The target is the eukaryotic translation initiation factor 3 subunit K-like protein of Teleopsis dalmanni.

Target sequence: MAKLEVFKAKTTAVANIKDIINSIEKYNPANKAALEEYVQSQSADESYDLEAYLSLLQLYKFYPKMVNNDISYMILLKCLSQIQRADFSIAKALLLPQQLNDLTVKVIFHMSEYLESADFPAFWKLAYEIPAMFVNVKGFFDAIRRHICVLVGLTFKKINKSTLNLLLGNIDDAELIIWIKKNNWKLVDNMVEMNAATQNENEVVLNDIGLDDVITLLTHIE

Starting nanobody, numbered sequentially along the chain: QVQLVESGGGSVQPGGSLRLSCVVSGYSIRKYAHGWFRQVPGKGLEWVSGILDNVGLTYYADSVKGRFTISQDNAKNTVYLQMNSLKPEDTAMYYCAAGRILSNSADEYDYWGKGTQVTVSS

Predicted complex (target, then binder):
Amino acid sequence: MAKLEVFKAKTTAVANIKDIINSIEKYNPANKAALEEYVQSQSADESYDLEAYLSLLQLYKFYPKMVNNDISYMILLKCLSQIQRADFSIAKALLLPQQLNDLTVKVIFHMSEYLESADFPAFWKLAYEIPAMFVNVKGFFDAIRRHICVLVGLTFKKINKSTLNLLLGNIDDAELIIWIKKNNWKLVDNMVEMNAATQNENEVVLNDIGLDDVITLLTHIE
Amino acid sequence: QVQLVESGGGSVQPGGSLRLSCVVSGYSIRKYAHGWFRQVPGKGLEWVSGILDNVGLTYYADSVKGRFTISQDNAKNTVYLQMNSLKPEDTAMYYCAAGRILSNSADEYDYWGKGTQVTVSS
């Protein structure tokens, strides 16, 4: 009975959240706690709702004394996990000066700079020094690894297994093999070979990723 | 068990310099971020500087940027705050703190020293 009532309450709260963000009620500060709880729930189950995140950041912008730093960190990390989207840049533009001065926010910005420049070894070194930051954002590291695999598959014909693992954050061998399999790549001796279909996409993606991103990635492979 | 011991405080005239030391024990200095906070009697804690040494990140409050330098010596288990061009408004009790996240919020720090007094006056 209690679990069913909690489930029904959650379902009702989610529907209420959609009504809030689709109306002028998204500007009502009485909805702060409901929106914050929704963000926490999405961070815990890997769901994503940019419109809700931006509504809450805009609410903080109208009511600066209501800023919740932990929720703001969650929103920034959720947006950062979608590296290929503009979401992080949009969220960043909505932050108040007091949030921009927050040291944890500055560290998140530093991580975003590493990811944008494809300096993945530096990203992992920083991220592994602050593991508590990611505890409440389920699937963040896997989202980053998915992005890295897309980039690697579009950039290289083949890559050394140890170099690939450096880019993926030095995961154990069993996990590394799972990622290789997910991407339909071949492991031959110590070399990982990319799919021929991936190479045909390199020309198109080079225009989208930019030459600077490819050059940056190549300079970190030794 | 866990201990942070500040030293190097004292009295100095405006424009002078002091170097604060924070000797840590009971944990691996490499696994923590460290910060310096200060407090004027009757006021709240003010964040001064923070360091995450393993990745080379240092940060400073605007009021001390360019005058103070935080550093860490892992072999000596010591965090330093070099304070140059001291001003009367730098007069405060200075605390060393250790936490798992680099932050300018005192609430994010798990371990604290007892403090060392810095007085800047003519």

All structures and outcomes here are computed predictions, and none has been measured.

What happens when Arg30Ala trims a CDR1 arginine that only grazes the target's Glu129? The variant scores level with the starting design, which remains the template, the design each round builds on. Alanine is just as marginally in touch with Glu129, suggesting that the arginine gains little from the opposite charge nearby.

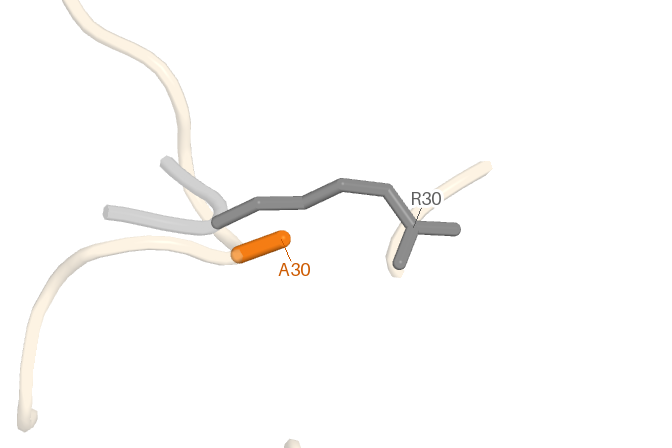
Arg30Ala, with the old side chain gray and the new one orange; target residues, blue in close-ups, are too distant to appear here. Each close-up shows one of several predicted models, with close polar atoms joined by dashes; the description keeps to bonds found in a majority of the models.

Ser103 in CDR3 just brushes the target's Leu103, so what does the much larger ring of Ser103Tyr do? It outperforms the template in silico and is carried forward. The tyrosine only skims target Leu103 and Ala132, but the pose shifts. The binder's Trp47 now meets target Lys106 and its Asp62 makes a backbone hydrogen bond with target Asn101, while its Asn54 and Asn104 lose backbone hydrogen bonds with target Lys125 and Asn101, respectively. The gain may owe more to this repositioning than to the ring's own contacts.

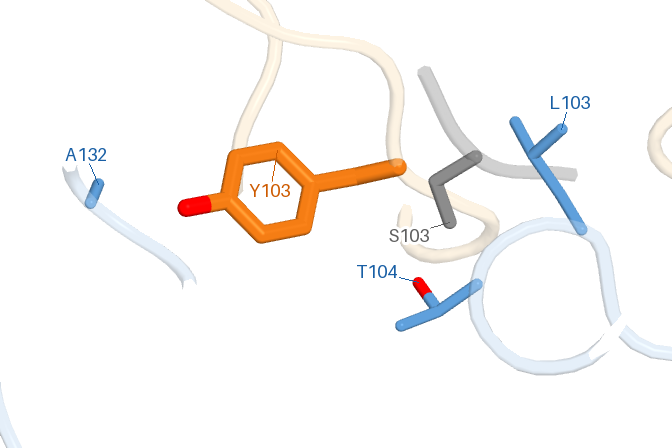
Ser103Tyr beside target Leu103, Thr104 and Ala132.

How do Tyr59Leu, Arg100Tyr and Ile101Phe fare together? Tyr59 in CDR2 lies against target Leu103, Lys106, Val107 and His110, hydrogen bonding to the histidine. In CDR3, Arg100 grazes target Glu129 and Ile101 rests on target Ile130 and Ala132. The prediction hardly moves, so the template stays. Leu59 keeps only Leu103 and Lys106, Tyr100 has no lasting contact, and Phe101 reaches target Val107, Leu126, Glu129 and Ile130. The phenylalanine's wider reach and new backbone hydrogen bonds elsewhere may offset the losses.

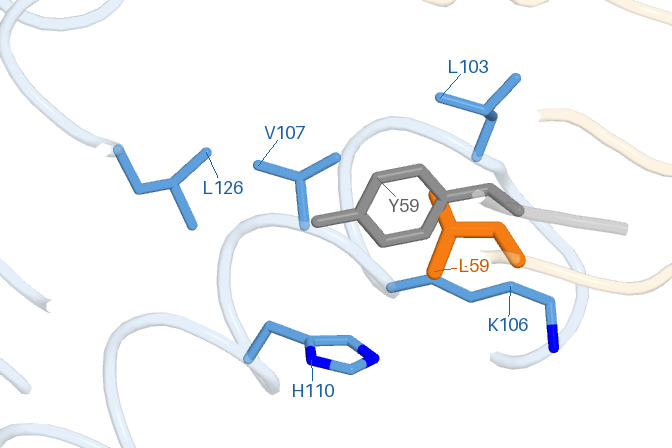
Tyr59Leu among target Leu103, Lys106, Val107, His110 and Leu126.

What if Tyr103Ser restores the serine, alongside Lys31Arg in CDR1 and Glu108Lys in CDR3? Tyr103 lightly touches target Leu103 and Ala132, while Lys31 and Glu108 have no consistent partner. This combination scores above the template and replaces it. Lys108 forms a salt bridge with target Asp70, Arg31 stays unengaged, and Ser103 skims target Leu103 and Thr104. The pose shifts again, trading some framework and CDR2 contacts for CDR3 ones: binder Ile101 gains target Met133, and binder Leu102 gains target Val107 and a backbone hydrogen bond with Thr104. Offering an aspartate a positive partner is a plausible benefit, though the round does not isolate it.

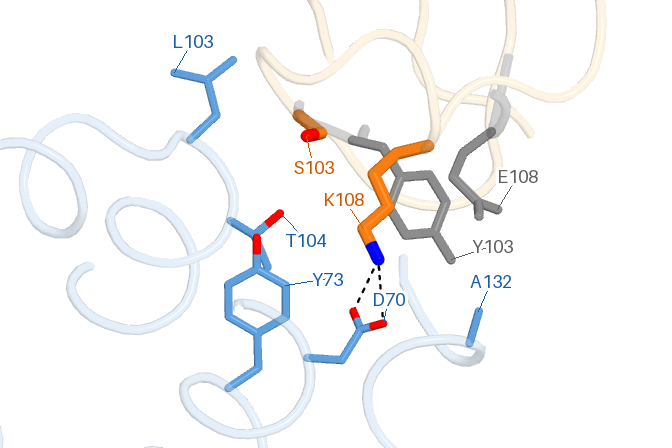
Tyr103Ser and Glu108Lys with target Asp70, Tyr73, Leu103, Thr104 and Ala132.

What comes of Leu52Phe, Ile101Glu and Leu102Tyr? Leu52 in CDR2 leans on target Glu129, and Ile101 sits against target Thr104, Ala132 and Met133. Leu102 covers target Leu103 and Val107 and has its backbone bond with Thr104. The variant scores far below the template and is dropped. It cannot be placed reliably on the target, so its contacts are unknown. A charge in a largely nonpolar patch could be costly, as could rings crowded into spaces that fit leucines.

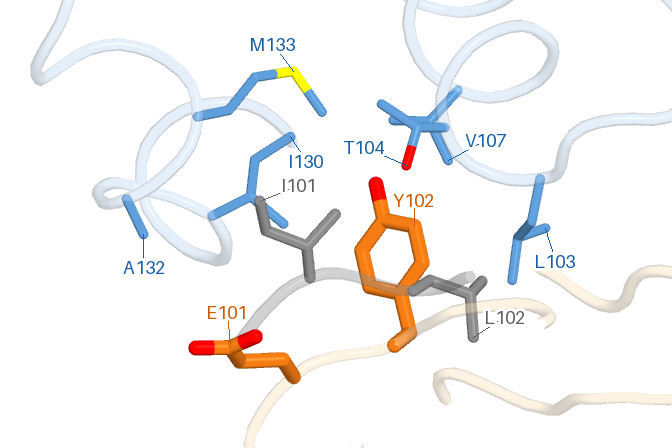
Leu102Tyr and Ile101Glu with target Leu103, Thr104, Val107, Ile130, Ala132 and Met133.

And if the mutations are Ile101Tyr, Asn104Phe and Lys108Arg, all in CDR3? Ile101 occupies the same patch, Lys108 pairs with target Asp70, and Asn104 hydrogen bonds to the backbone of target Asn101 and Leu103 while resting against that leucine. The set is predicted to destabilize the complex severely and is not kept. No trustworthy pose emerges. Arginine preserves the charge, but a phenylalanine side chain cannot supply the amide's hydrogen bonds, making position 104 one reasonable suspect.

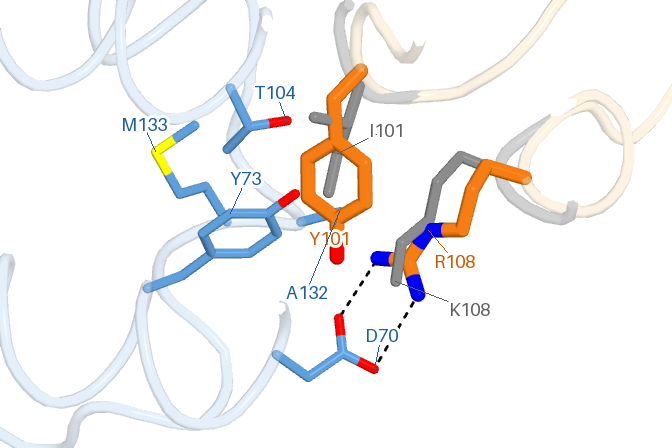
Ile101Tyr and Lys108Arg near target Asp70, Tyr73, Thr104, Ala132 and Met133.

Where do Ile29Val and Arg30Ser in CDR1, with Arg100Pro in CDR3, leave the design? Ile29 has no regular contact, Arg30 grazes target Glu129, and Arg100 now brushes target Ile130 and Ala132. The trio outperforms the template in silico and is adopted. Val29 and Ser30 engage no more than their predecessors, whereas Pro100 settles against Ala132. Proline offers a compact nonpolar surface and restricts the backbone, so it may steady CDR3, although the CDR1 mutations could contribute too.

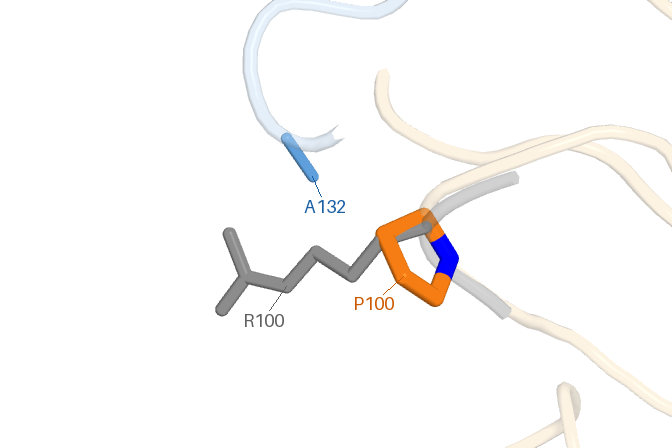
Arg100Pro next to target Ala132.

How does the complex respond to Tyr59His, Ser103Ile and Lys108His? Tyr59 lies on target Leu103 and Lys106 and hydrogen bonds to His110, Ser103 skims target Leu103 and Thr104, and Lys108 bridges to target Asp70. The variant underperforms badly in silico, leaving the template in place. With no dependable pose, only chemistry offers a guess: histidine is shorter than tyrosine and mostly uncharged at neutral pH, so both the hydrogen bond and the salt bridge may suffer.

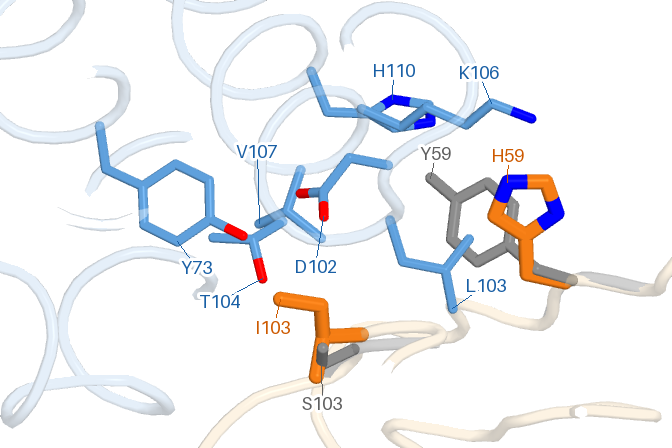
Tyr59His and Ser103Ile laid onto the template's pose, near target Leu103, Thr104, Lys106 and His110.

What about pairing Tyr59Met with Asn104Arg? Both original residues touch target Leu103, with Tyr59 also meeting target Lys106 and His110, and Asn104 bonding to the target's backbone. The pair scores far below the template and is discarded. Its placement is too uncertain to read. Methionine lacks tyrosine's hydroxyl, and arginine may be too long to reproduce asparagine's bonds, so either or both could be responsible.

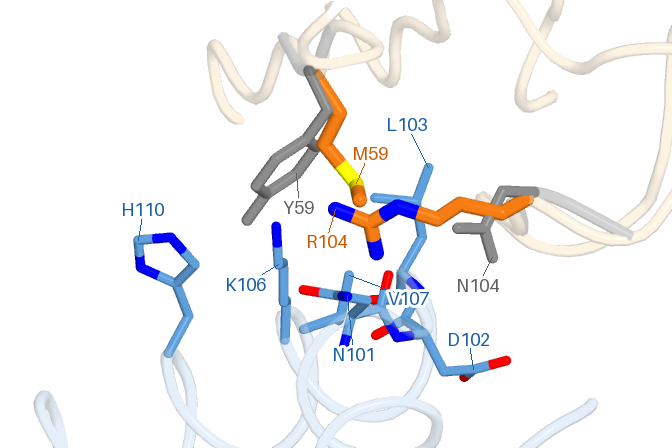
Asn104Arg and Tyr59Met laid onto the template's pose, near target Asn101, Leu103, Lys106 and His110.

What follows from Leu57Ile, Pro100Trp and Leu102Ile? Leu57 in CDR2 rests on target His110, Pro100 on target Ala132, and Leu102 on target Leu103 and Val107. A large destabilization is predicted, and the template stands. Ile57 and Trp100 keep the same partners, and binder Ile101 picks up target Thr104. Ile102 retains Leu103 and the backbone bond with Thr104 but loses Val107. Isoleucine's different branching or the loss of proline's rigidity might matter, but such modest contact changes do not explain so steep a fall.

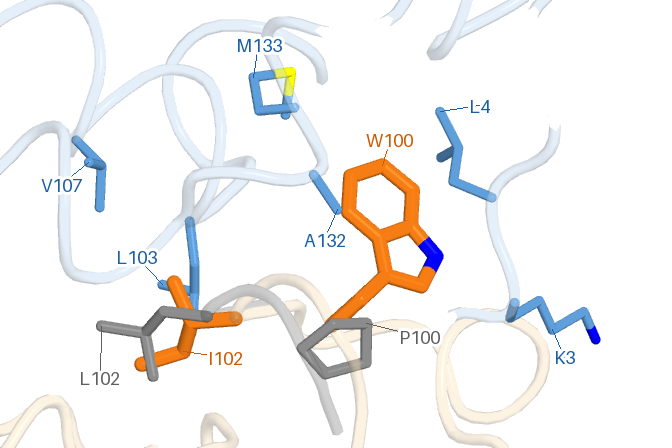
Leu102Ile and Pro100Trp with target Lys3, Leu4, Leu103, Val107, Ala132 and Met133.

What does Asn104Thr do on its own, exchanging one small polar residue for another where the binder bonds to the backbone of target Asn101 and Leu103? It scores far below the template and is rejected. Thr104 on the binder still touches target Leu103, but the hydrogen bonds vanish, and binder Leu102 slips off target Val107. Here the cost belongs to a single mutation. Polarity alone seems insufficient, probably because threonine lacks the reach and geometry of asparagine's amide.

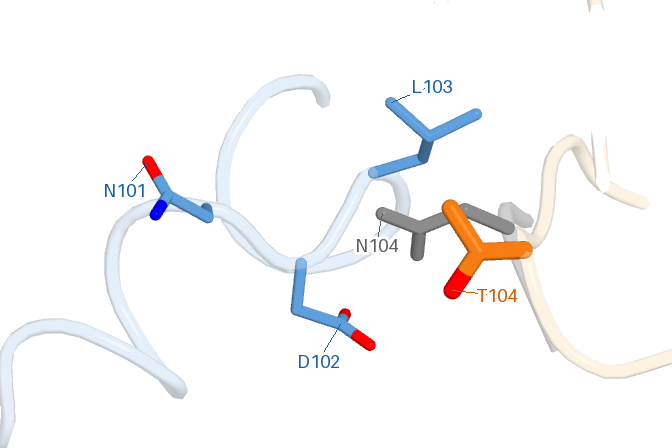
Asn104Thr facing target Asn101, Asp102 and Leu103.

How do Ile101Trp, Asn104Val and Lys108His compare with the template? Ile101 currently lies against target Ile130, Asn104 holds the backbone of target Asn101 and Leu103, and Lys108 pairs with target Asp70. The variant underperforms by a wide margin in silico and is set aside, with no credible pose to inspect. Valine's side chain cannot hydrogen bond, which fits the threonine result, though the bulky tryptophan and the reduced charge may add to the damage.

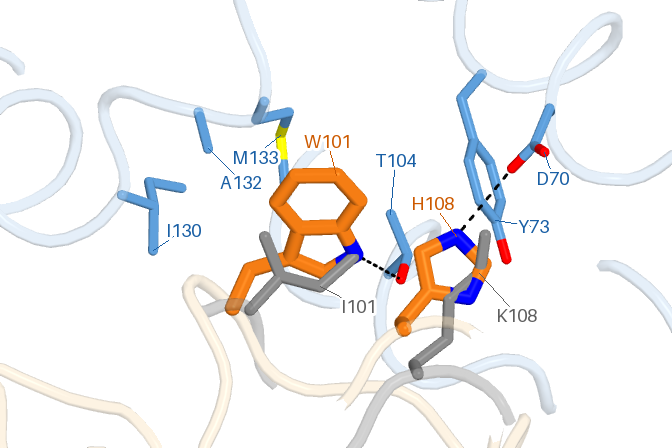
Ile101Trp and Lys108His near target Asp70, Tyr73, Thr104, Ile130, Ala132 and Met133.

Neither Ala33 in CDR1 nor Thr58 in CDR2 keeps up any contact with the target, so what is the effect of Ala33Pro with Thr58Ile? Together they are predicted to stabilize the complex, and both enter the template. Pro33 just reaches target Ile130, and Ile58 remains unengaged. The contacts do not account for the gain, though a restrained backbone and a strand-favoring isoleucine might help support the binding loops.

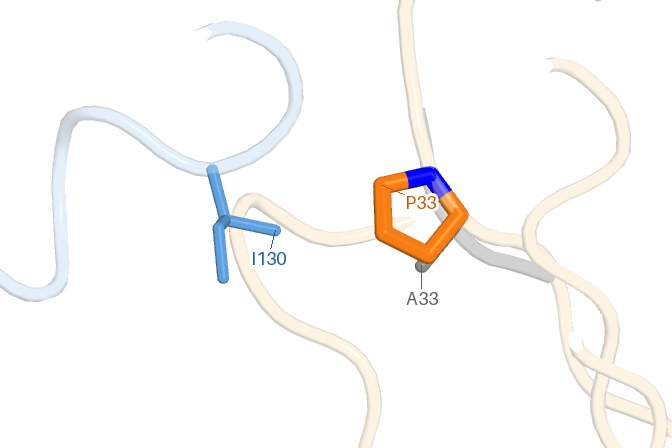
Ala33Pro beside target Ile130.

What happens when Tyr59Lys and Pro100Arg bring in positive charges? Tyr59 meets target Leu103, Lys106 and His110, while Pro100 sits on target Ala132. The result scores far below the template, and neither mutation is kept. Arg100 still contacts Ala132, but Lys59 retains only Leu103. Losing the His110 bond may not be the whole story, since the earlier variant carrying Leu59 lost it and held level. Repulsion from target Lys106 or a looser CDR3 could also contribute.

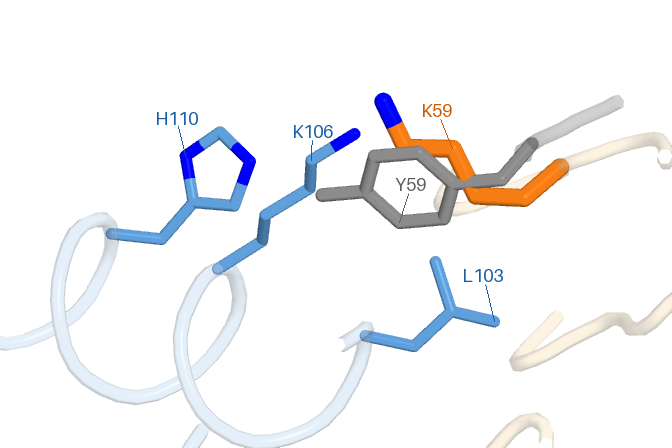
Tyr59Lys among target Leu103, Lys106 and His110.

How does Ser30Ile fare, placing a hydrophobic side chain where serine grazes target Glu129? It scores about even with the template, so serine stays. Isoleucine makes the same glancing contact. Taken with Arg30Ala, this suggests that the target is fairly indifferent to this CDR1 side chain.

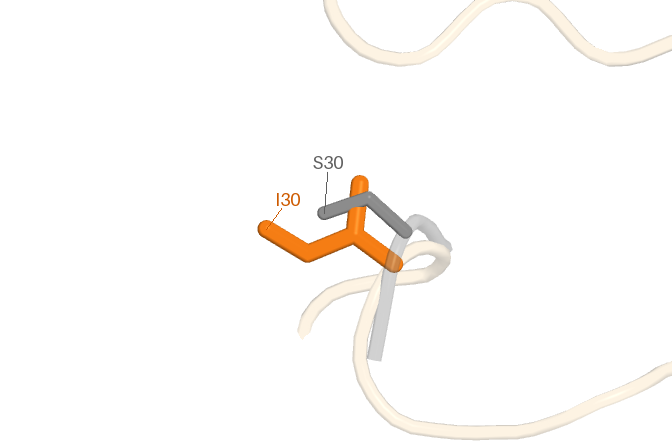
Ser30Ile, with no target residue near enough to draw.

The best design is therefore the template carrying Ile29Val, Arg30Ser, Lys31Arg, Ala33Pro, Thr58Ile, Arg100Pro and Glu108Lys. It scores far above the starting nanobody, and its interface is predicted with confidence.

Final sequence: QVQLVESGGGSVQPGGSLRLSCVVSGYSVSRYPHGWFRQVPGKGLEWVSGILDNVGLIYYADSVKGRFTISQDNAKNTVYLQMNSLKPEDTAMYYCAAGPILSNSADKYDYWGKGTQVTVSS

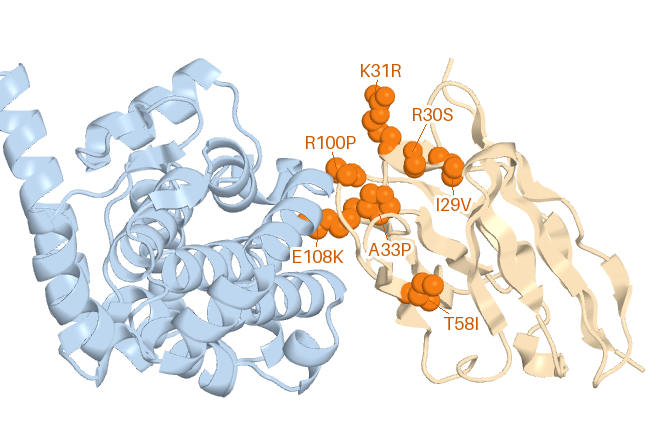
The final complex, with the target pale blue, the binder pale orange and side chains that differ from the start as orange spheres.

The predictions favor a binder whose CDR3 combines moderately sized nonpolar residues with well-placed polar ones. The clearest preference is for asparagine at 104, bonding to the backbone of target Asn101 and Leu103. With evidence only from combined mutations, they also favor Pro100 on target Ala132, Ile101 by target Met133, Leu102 across target Leu103 and Val107, and Lys108 opposite target Asp70.

In CDR2, tyrosine at 59 supplies a ring for target Leu103 and Lys106 and a hydrogen bond for His110. The binder's Leu52, Asn54, Val55 and Leu57 cover target Glu129, Lys125, Leu126 and His110, and framework Trp47 adds to the cover of target Leu103, though none of these was varied alone. Position 30 appears permissive, and the peripheral pair Pro33 and Ile58 helps.

The predictions argue against replacing Asn104, even with another small polar residue. More tentatively, they disfavor charge at binder positions 59 and 101, large rings at 100 to 102 in the final pose, and giving up the lysine at 108.